# Mutating a nanobody against a Megamonas restriction endonuclease

The target was a restriction endonuclease from Megamonas, possibly just one domain of it.

Target sequence: MKTYIECKYWNSNKTIGREEIQKLAGAAMMDGVKNAIFITTSTYNENAFETARALNKNGFNINLWTTKDLLAFINK

Starting nanobody, numbered sequentially along the chain: QVQLQESGGGLVQAGGSLRLSCAASGQTSSIYIMGWFRQAPGKEREFVALIILIDGRTYYADSVQGRFTISRDNAETTVYLQMNSLKPEDTAVYYCAALVEVSTVGPDLFAYWGQGTQVTVSS

Predicted structure:
């Protein structure tokens, strides 16, 4: 099983919104996969979560992770 | 593309120390995390340590916390694992791995892996 990953560092309090999640899904689809993980050192706004939920109702598996989520996964 | 090459493995007596190196080459500006994993014979590969390159934060498995230190050089192309107070249970093949900013990967999330270096700790 293959997963598309995008990691973004933001050194300000900028949040990840809808546009970034839409780009993630499009890029994943162009690579032929529907499993995707966005990883950020910052946070997500509600529009990002809404977008991920909508995509997930339509056959994607979009995961919005912070660094904490990544570390929990790796440290299993 | 990124290539990783480990070095520094060998035979050491319990209580001793070794320093592993991982040299990254290729498109190294794309690397988000570098880490060390290990695999003993008959066991699954396990996480040892990682460093987030943009901010320098480090994280360790409970089994090595306080004994191992991950670090990097100022050029950010080589990562080290200083292993102190070594125990026979640290015996394993140690792998360097890189998680890059954009990739399509398998279940481990790390797109690039070195070939491994053997560490053997005798009693």
């Amino acid at each position: 099983m293959k997963t598309y990953i995008e990691c973004k560092y933001w050194n300000s309090n900028k949040t990840i919104g809808r546009e970034e999640i839409q780009k993630l899904a499009g890029a994943a689809m162009m690579d032929g996969v529907k499993n995707a993980i966005f990883i950020t050192t910052s946070t997500y706004n509600e529009n990002a979560f809404e977008t991920a939920r909508a995509l997930n109702k339509n056959g994607f598996n979009i995961n919005l992770w912070t660094t904490k989520d990544l570390l929990a996964f790796i440290n299993k | 593309q990124v290539q990783l090459q480990e070095s520094g493995g060998g035979l050491v007596q319990a209580g001793g120390s070794l320093r592993l190196s991982c040299a990254a080459s290729g498109q190294t500006s794309s690397i988000y995390i570098m880490g060390w994993f290990r695999q003993a014979p008959g066991k699954e590969r396990e996480f040892v340590a990682l460093i987030i390159l943009i901010d320098g934060r480090t994280y360790y498995a409970d089994s090595v916390q306080g004994r191992f230190t991950i670090s990097r050089d100022n050029a950010e192309t080589t990562v080290y694992l200083q292993m102190n107070s070594l125990k026979p249970e640290d015996t394993a093949v140690y792998y360097c791995a890189a998680l890059v900013e954009v990739s399509t990967v398998g279940p481990d999330l790390f797109a690039y892996w070195g070939q491994g270096t053997q560490v053997t700790v005798s009693s």

All structures and binding changes described here were computer predictions, not laboratory measurements.

## CDR1 and the CDR3 strand

The first step was Y32M+L99E+V100I. In the nanobody, Tyr32 of CDR1 rested against target Cys7, while in CDR3 Leu99 lay on target Leu70 and Val100 grazed target Cys7. The variant came out far behind in the prediction, with no reliable binding arrangement, so the starting design remained the incumbent, the best so far. Burying a charged glutamate against a leucine may have been costly, although any of the mutations could have contributed.

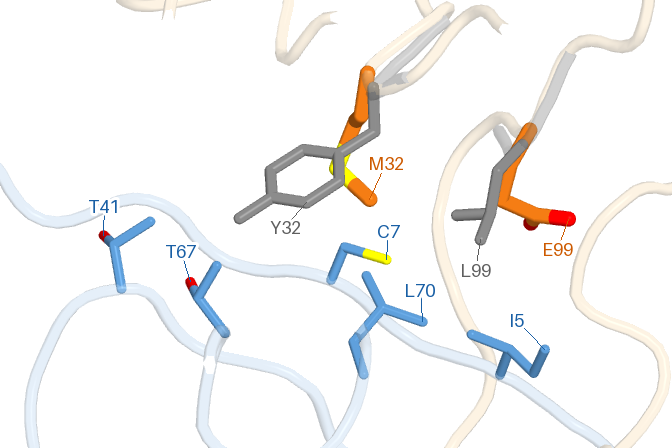
Y32M and L99E, overlaid on the earlier pose near Cys7 and Leu70, with old side chains gray, new ones orange and target residues blue. Each close-up shows one of several predicted models, with close polar atoms joined by dashes; the text goes by what most predictions agree on, which may be fewer bonds.

Y32R+S103K+L109A changed Tyr32 again, along with two CDR3 residues. Ser103 made a backbone-to-backbone hydrogen bond with target Ile5, and Leu109 nestled among target Ile5, Ile37, Trp65 and Phe73. Predicted binding was far worse, and no pose could be trusted. Alanine probably left that hydrophobic patch poorly covered, and the added charges may have compounded the damage.

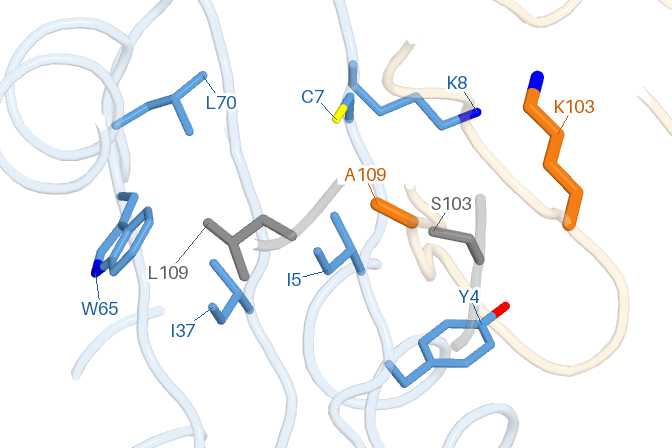
L109A and S103K, overlaid on the earlier pose near target Ile5, Ile37 and Trp65.

Next came Y32F+V100L+V102T. Besides the contacts of Tyr32 and Val100 with target Cys7, this involved Val102, which leaned on target Tyr4 and Glu6. The predicted effect was positive, and the variant became the incumbent. Phe32 spread across target Cys7, Lys8 and Tyr9, Leu100 still only skimmed Cys7, and Thr102 kept the Glu6 contact. Losing the hydroxyl may have let the ring settle more broadly, but the gain belonged to the set.

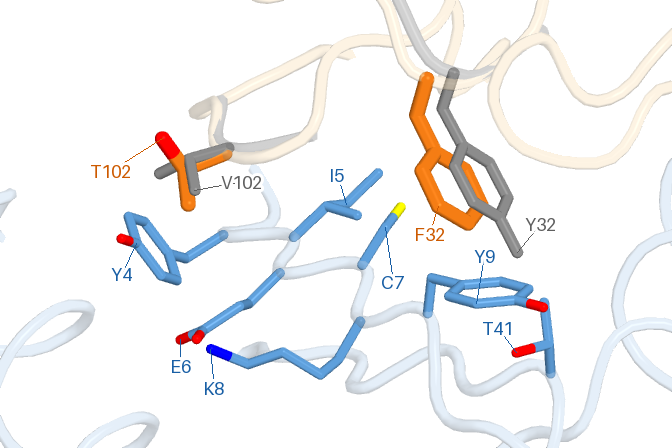
Y32F and V102T beside target Tyr4, Glu6, Cys7, Lys8 and Tyr9.

E101T+S103R+G106A stayed within CDR3. Glu101 and Ser103 paired their backbones with target Cys7 and Ile5, as neighboring strands do in a sheet, and Gly106 brushed target Met1. This variant was predicted to bind worse and was dropped. Both hydrogen bonds survived, and Ala106 gained a contact with target Lys2, so the contacts did not explain the decline.

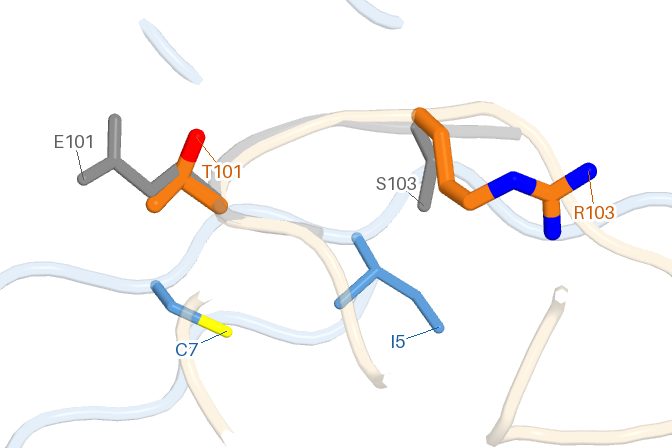
S103R and E101T opposite target Ile5 and Cys7.

R57N+E101T+G106A repeated two of those mutations and added one in CDR2, where Arg57 lay against target Thr41. It too fell behind the incumbent in the prediction. Asn57 found no lasting partner, while Thr101 and Ala106 behaved like their predecessors. The shared pair came under suspicion, perhaps because glycine permits backbone angles that alanine resists, but neither mutation was tested alone.

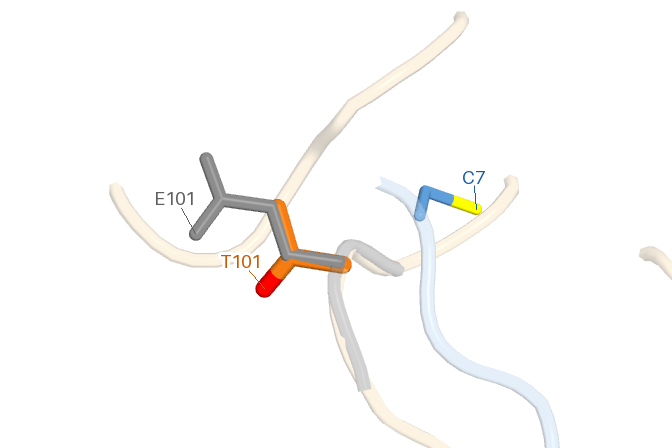
E101T opposite target Cys7.

## The hydrophobic patch and the strand beside it

In L99M+F110W, the mutated residues were Leu99, on target Leu70, and Phe110, which only just reached target Ile74. Predicted binding was essentially unchanged, and the incumbent stayed. Met99 touched target Ile5 as well as Leu70, and Trp110 settled on Ile74, but nanobody Leu109 lost Ile5. Hydrophobic contact seemed to have been redistributed with little net gain.

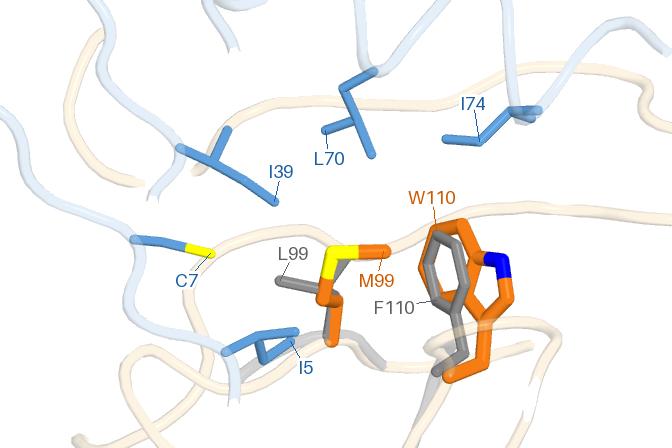
L99M and F110W near target Ile5, Leu70 and Ile74.

The following step was E101L+T104K+L109F. Glu101 was backbone-bonded to target Cys7, Thr104 touched target Lys2 and hydrogen-bonded to target Asp31, and Leu109 sat on target Ile5, Trp65 and Phe73. The predicted effect was strongly negative. Leu101 kept the backbone bond, but Lys104 lost the Asp31 bond despite its complementary charge. Phe109 extended to target Leu70, which nanobody Leu99 no longer touched, suggesting that the ring had crowded out a neighbor.

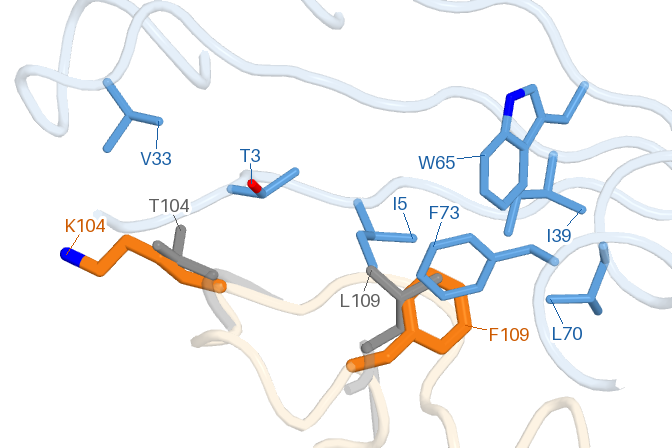
L109F and T104K near target Thr3, Ile5, Trp65, Leu70 and Phe73.

I54R+S103A altered Ile54 of CDR2, which lay on target Tyr9, and Ser103, the backbone partner of target Ile5. The pair came out ahead in the prediction and was carried forward. Both contacts persisted, and target Ile5 passed from nanobody Leu109 to Leu99. Arginine can lie favorably along an aromatic ring, and alanine is small with no hydroxyl to satisfy, so either might have helped.

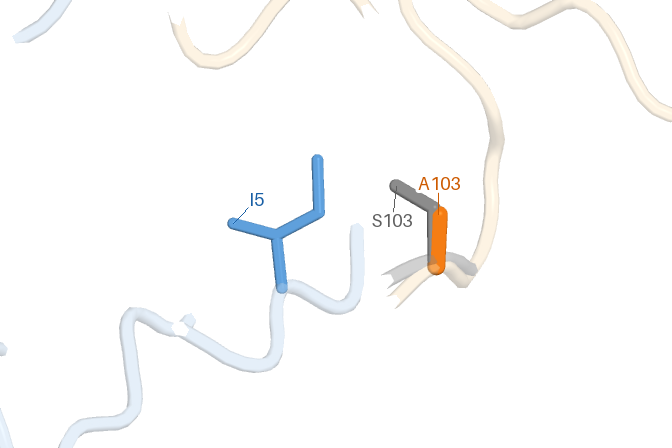
S103A opposite target Ile5.

Then came I52V+R54L+V105R. Ile52 lightly touched target Thr41 and Thr67, Arg54 rested on target Tyr9, and Val105 both bonded to the backbone of target Thr3 and pressed against target Ile5. The variant was predicted to bind far worse. Val52 still skimmed Thr41 and Leu54 kept Tyr9, but Arg105 lost both of valine's interactions. A long, charged side chain probably fitted poorly here and loosened the end of the paired strand.

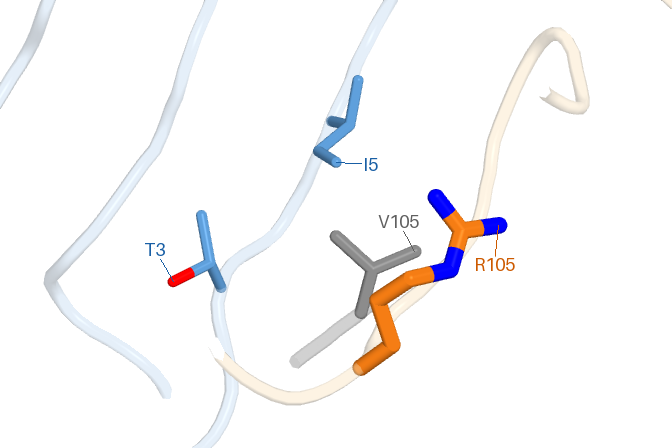
V105R near target Thr3 and Ile5.

I52N+L99I+L109M combined another change at the lightly engaged Ile52 with two hydrophobic swaps. Leu99 had been touching target Ile5 and Leu70, and Leu109 target Ile37, Trp65 and Phe73. The prediction placed the variant far behind, without a dependable complex. Isoleucine branches nearer the backbone than leucine and methionine is more flexible, so shape may have mattered, though the polar Asn52 could also have been responsible.

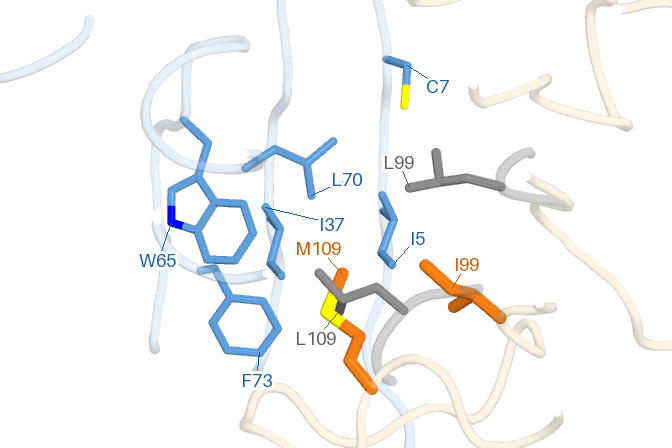
L109M and L99I near target Ile5, Ile37, Trp65, Leu70 and Phe73.

R54Y+A103T+L109H replaced Arg54 on target Tyr9, Ala103 opposite target Ile5, and Leu109 in the hydrophobic patch. Predicted binding was again far worse, and the nanobody could not be placed with confidence. A polar histidine ring plausibly suited the patch poorly, although its effect could not be separated from the others.

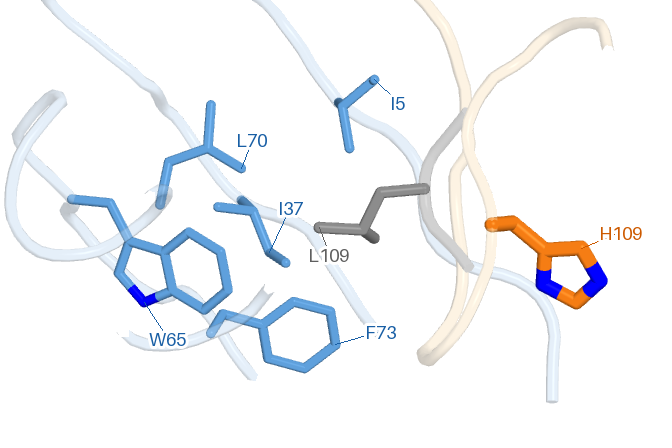
L109H, overlaid on the earlier pose near target Ile37, Trp65 and Phe73.

## CDR2 and the strand register

The next step, L50S+D55Y+P107M, involved Leu50 on target Leu71, Asp55 on target Tyr9, and Pro107, which grazed target Met1 and Phe73. Its predicted effect was negative. Tyr55 touched target Tyr9 and Thr41 and hydrogen-bonded to the backbone of target Trp10, while Ser50 and Met107 made only glancing contacts. Weaker packing at position 50, or the loss of proline's rigidity, may have outweighed the new bond.

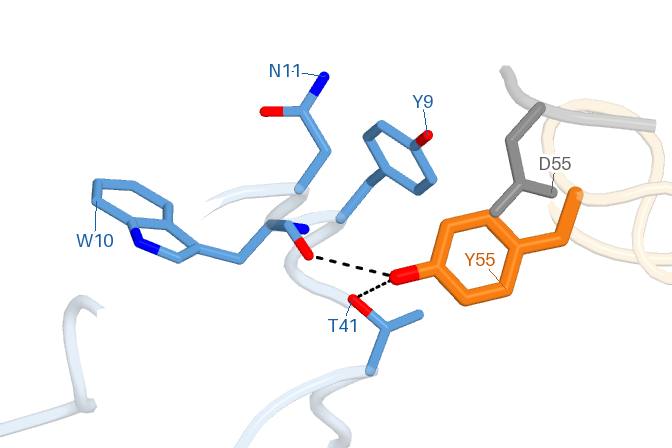
D55Y near target Tyr9, Trp10 and Thr41.

I52T+V105I revisited Ile52, at the fringe of target Thr41 and Thr67, and Val105, against target Thr3 and Ile5. The variant came out behind in the prediction. Ile105 preserved the backbone bond and added packing against Thr3, and Thr52 reached target Tyr9. However, nanobody Leu99 lost target Ile5 and Leu70, and Leu109 lost target Ile37. The gains at the edges apparently came at the center's expense.

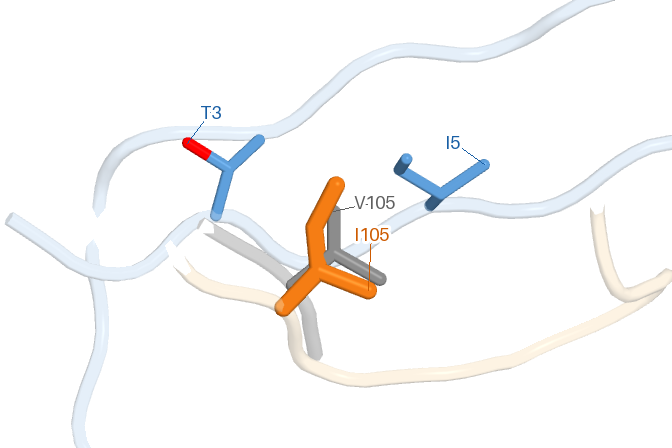
V105I near target Thr3 and Ile5.

F32G+E101G+A103S changed Phe32, which covered target Cys7 and Tyr9, and the backbone partners of target Cys7 and Ile5. The result was predicted to bind far worse. The pose shifted, both backbone bonds disappeared, and the glycines made only faint contacts. Ser103 instead hydrogen-bonded to target Tyr4 and Glu6. Serine had supported strand pairing in earlier designs, so the flexible glycines were the likelier cause.

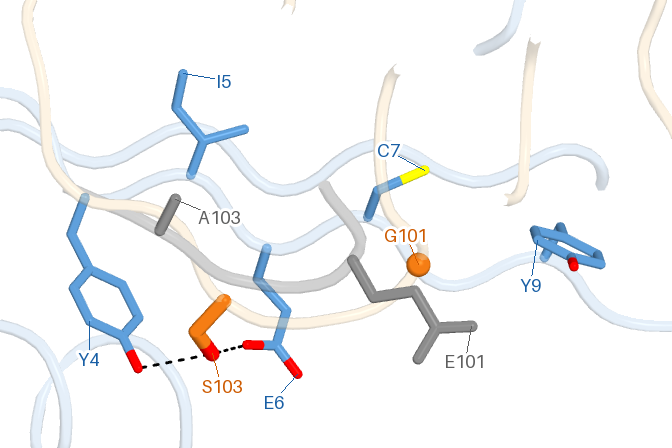
A103S and E101G along target Tyr4, Ile5, Glu6, Cys7 and Tyr9.

In F32L+L50I+A103V, the outgoing residues were Phe32 on target Cys7 and Tyr9, Leu50 on target Leu71, and Ala103 paired with target Ile5. The predicted effect was strongly negative. Leu32 and Ile50 retained their predecessors' contacts and added others, but Val103 lay against target Tyr4, Glu6 and Leu24, and the backbone bonds at both 101 and 103 were gone. A branched side chain at 103 may have pushed the strands out of alignment.

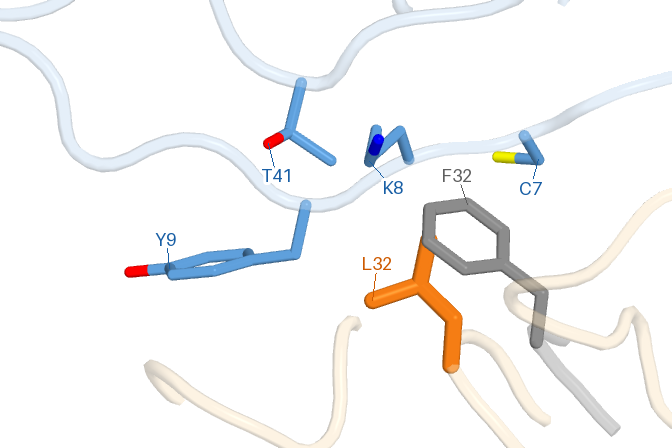
F32L beside target Cys7, Lys8 and Tyr9.

## Around target Cys7 and Leu70

I33A+R57K+E101I touched all three CDRs. Ile33 just reached target Leu70, Arg57 lay on target Thr41, and Glu101 was backbone-bonded to target Cys7. This variant was predicted to bind better and took over as the incumbent. Ile101 kept the bond and nanobody Leu99 gained Cys7, yet Ala33 and Lys57 had no stable partners and several hydrophobic contacts faded. The contacts gave no clear explanation. Isoleucine favors strands, but so does threonine, which had appeared here only in variants that fell behind.

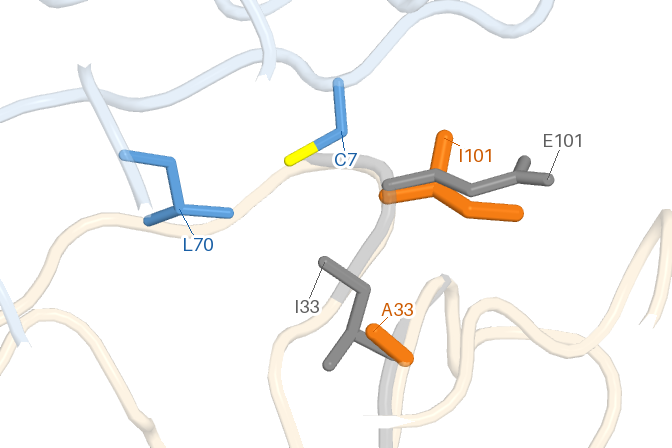
E101I and I33A near target Cys7 and Leu70.

D55Y+L99W replaced Asp55, on target Tyr9, and Leu99, now between target Cys7 and Leu70. It came out far behind in the prediction, with no credible pose. Tyr55 had been accommodated in an earlier complex, so the likelier problem was tryptophan's bulk at position 99.

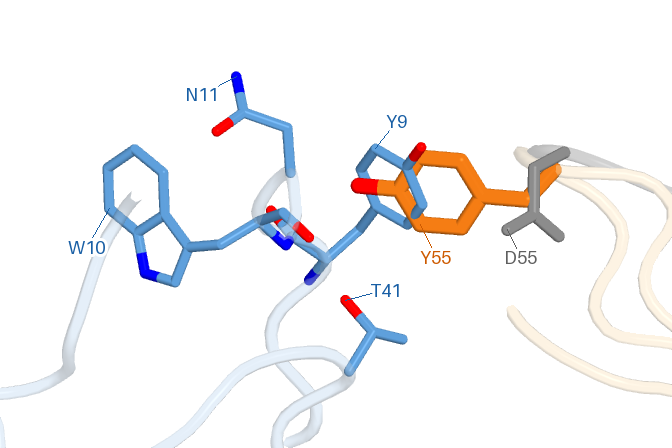
D55Y, overlaid on the earlier pose near target Tyr9, Trp10 and Thr41.

L50M+V105E+L109V followed. Leu50 by now only skimmed target Leu70, Leu71 and Ile74, Val105 held target Thr3 and Ile5, and Leu109 lay on target Trp65 and Phe73. Predicted binding was far worse. Met50 made firmer contact and Val109 kept leucine's partners, but Glu105 lost the backbone bond and the Ile5 contact, just as arginine had. The position seemed to reject long, charged side chains of either sign.

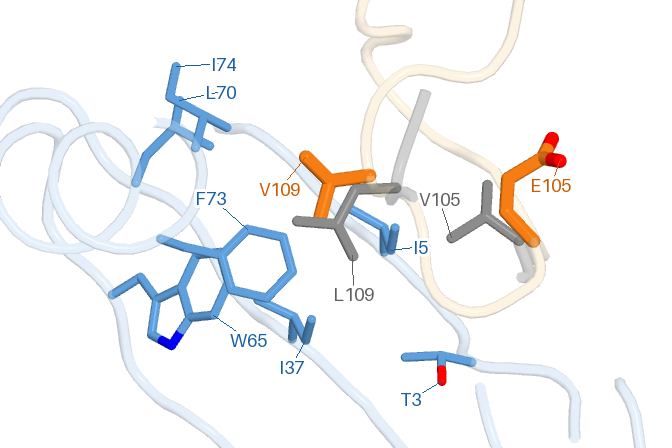
L109V and V105E near target Thr3, Ile5, Trp65 and Phe73.

L100F+T102D+G106A changed Leu100, which brushed target Ile5 and Cys7, Thr102, on target Tyr4 and Glu6, and Gly106, near target Met1. The predicted effect was negative. Phe100 added no packing, Ala106 reached target Lys2, and Asp102 kept Tyr4 but lost Glu6, perhaps through repulsion between like charges.

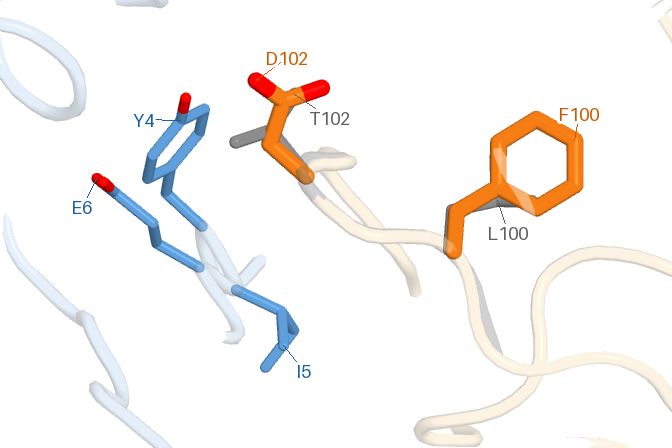
T102D and L100F near target Tyr4, Ile5 and Glu6.

## The interface as a whole

The best design overall carried Y32F+I33A+I54R+R57K+V100L+E101I+V102T+S103A. It had a confidently modelled interface and was predicted to bind far better than the starting nanobody.

Final sequence: QVQLQESGGGLVQAGGSLRLSCAASGQTSSIFAMGWFRQAPGKEREFVALIILRDGKTYYADSVQGRFTISRDNAETTVYLQMNSLKPEDTAVYYCAALLITATVGPDLFAYWGQGTQVTVSS

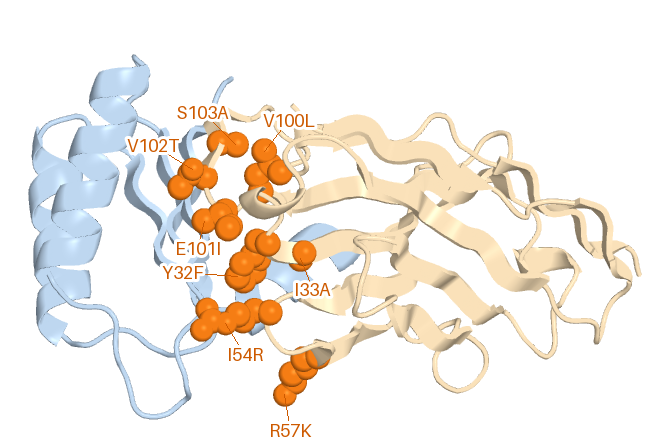
The final complex, with the target pale blue, the nanobody pale orange and side chains that differ from the start as orange spheres.

The predictions favored a CDR3 that ran alongside the target's first strand, with nanobody positions 101, 103 and 105 backbone-bonded to target Cys7, Ile5 and Thr3. The preferred side chains were isoleucine at 101, a small alanine at 103 and a compact, hydrophobic valine at 105. Between them, Thr102 lay on target Tyr4 and Glu6, and Thr104 hydrogen-bonded to target Asp31.

Beside the strand, they favored leucine at 99, against target Cys7 and Leu70, and at 109, against target Trp65 and Phe73. Methionine appeared tolerable at 99, but every variant that replaced Leu109 fell far behind. Nanobody Phe37, Phe47 and Tyr59 together covered target Leu71, Ile74 and Asn75, while the aromatic Phe32 joined Arg54 and Asp55 around target Tyr9.

Because mutations came in groups, the warnings remained inferences. The predictions disfavored charge at 99 or 105, a large ring at 99, glycine at 32 or 101, larger side chains at 103, aspartate at 102 and alanine in place of Gly106. Above all, they favored preserving the strand pairing and the hydrophobic packing beside it over adding contacts at the edges.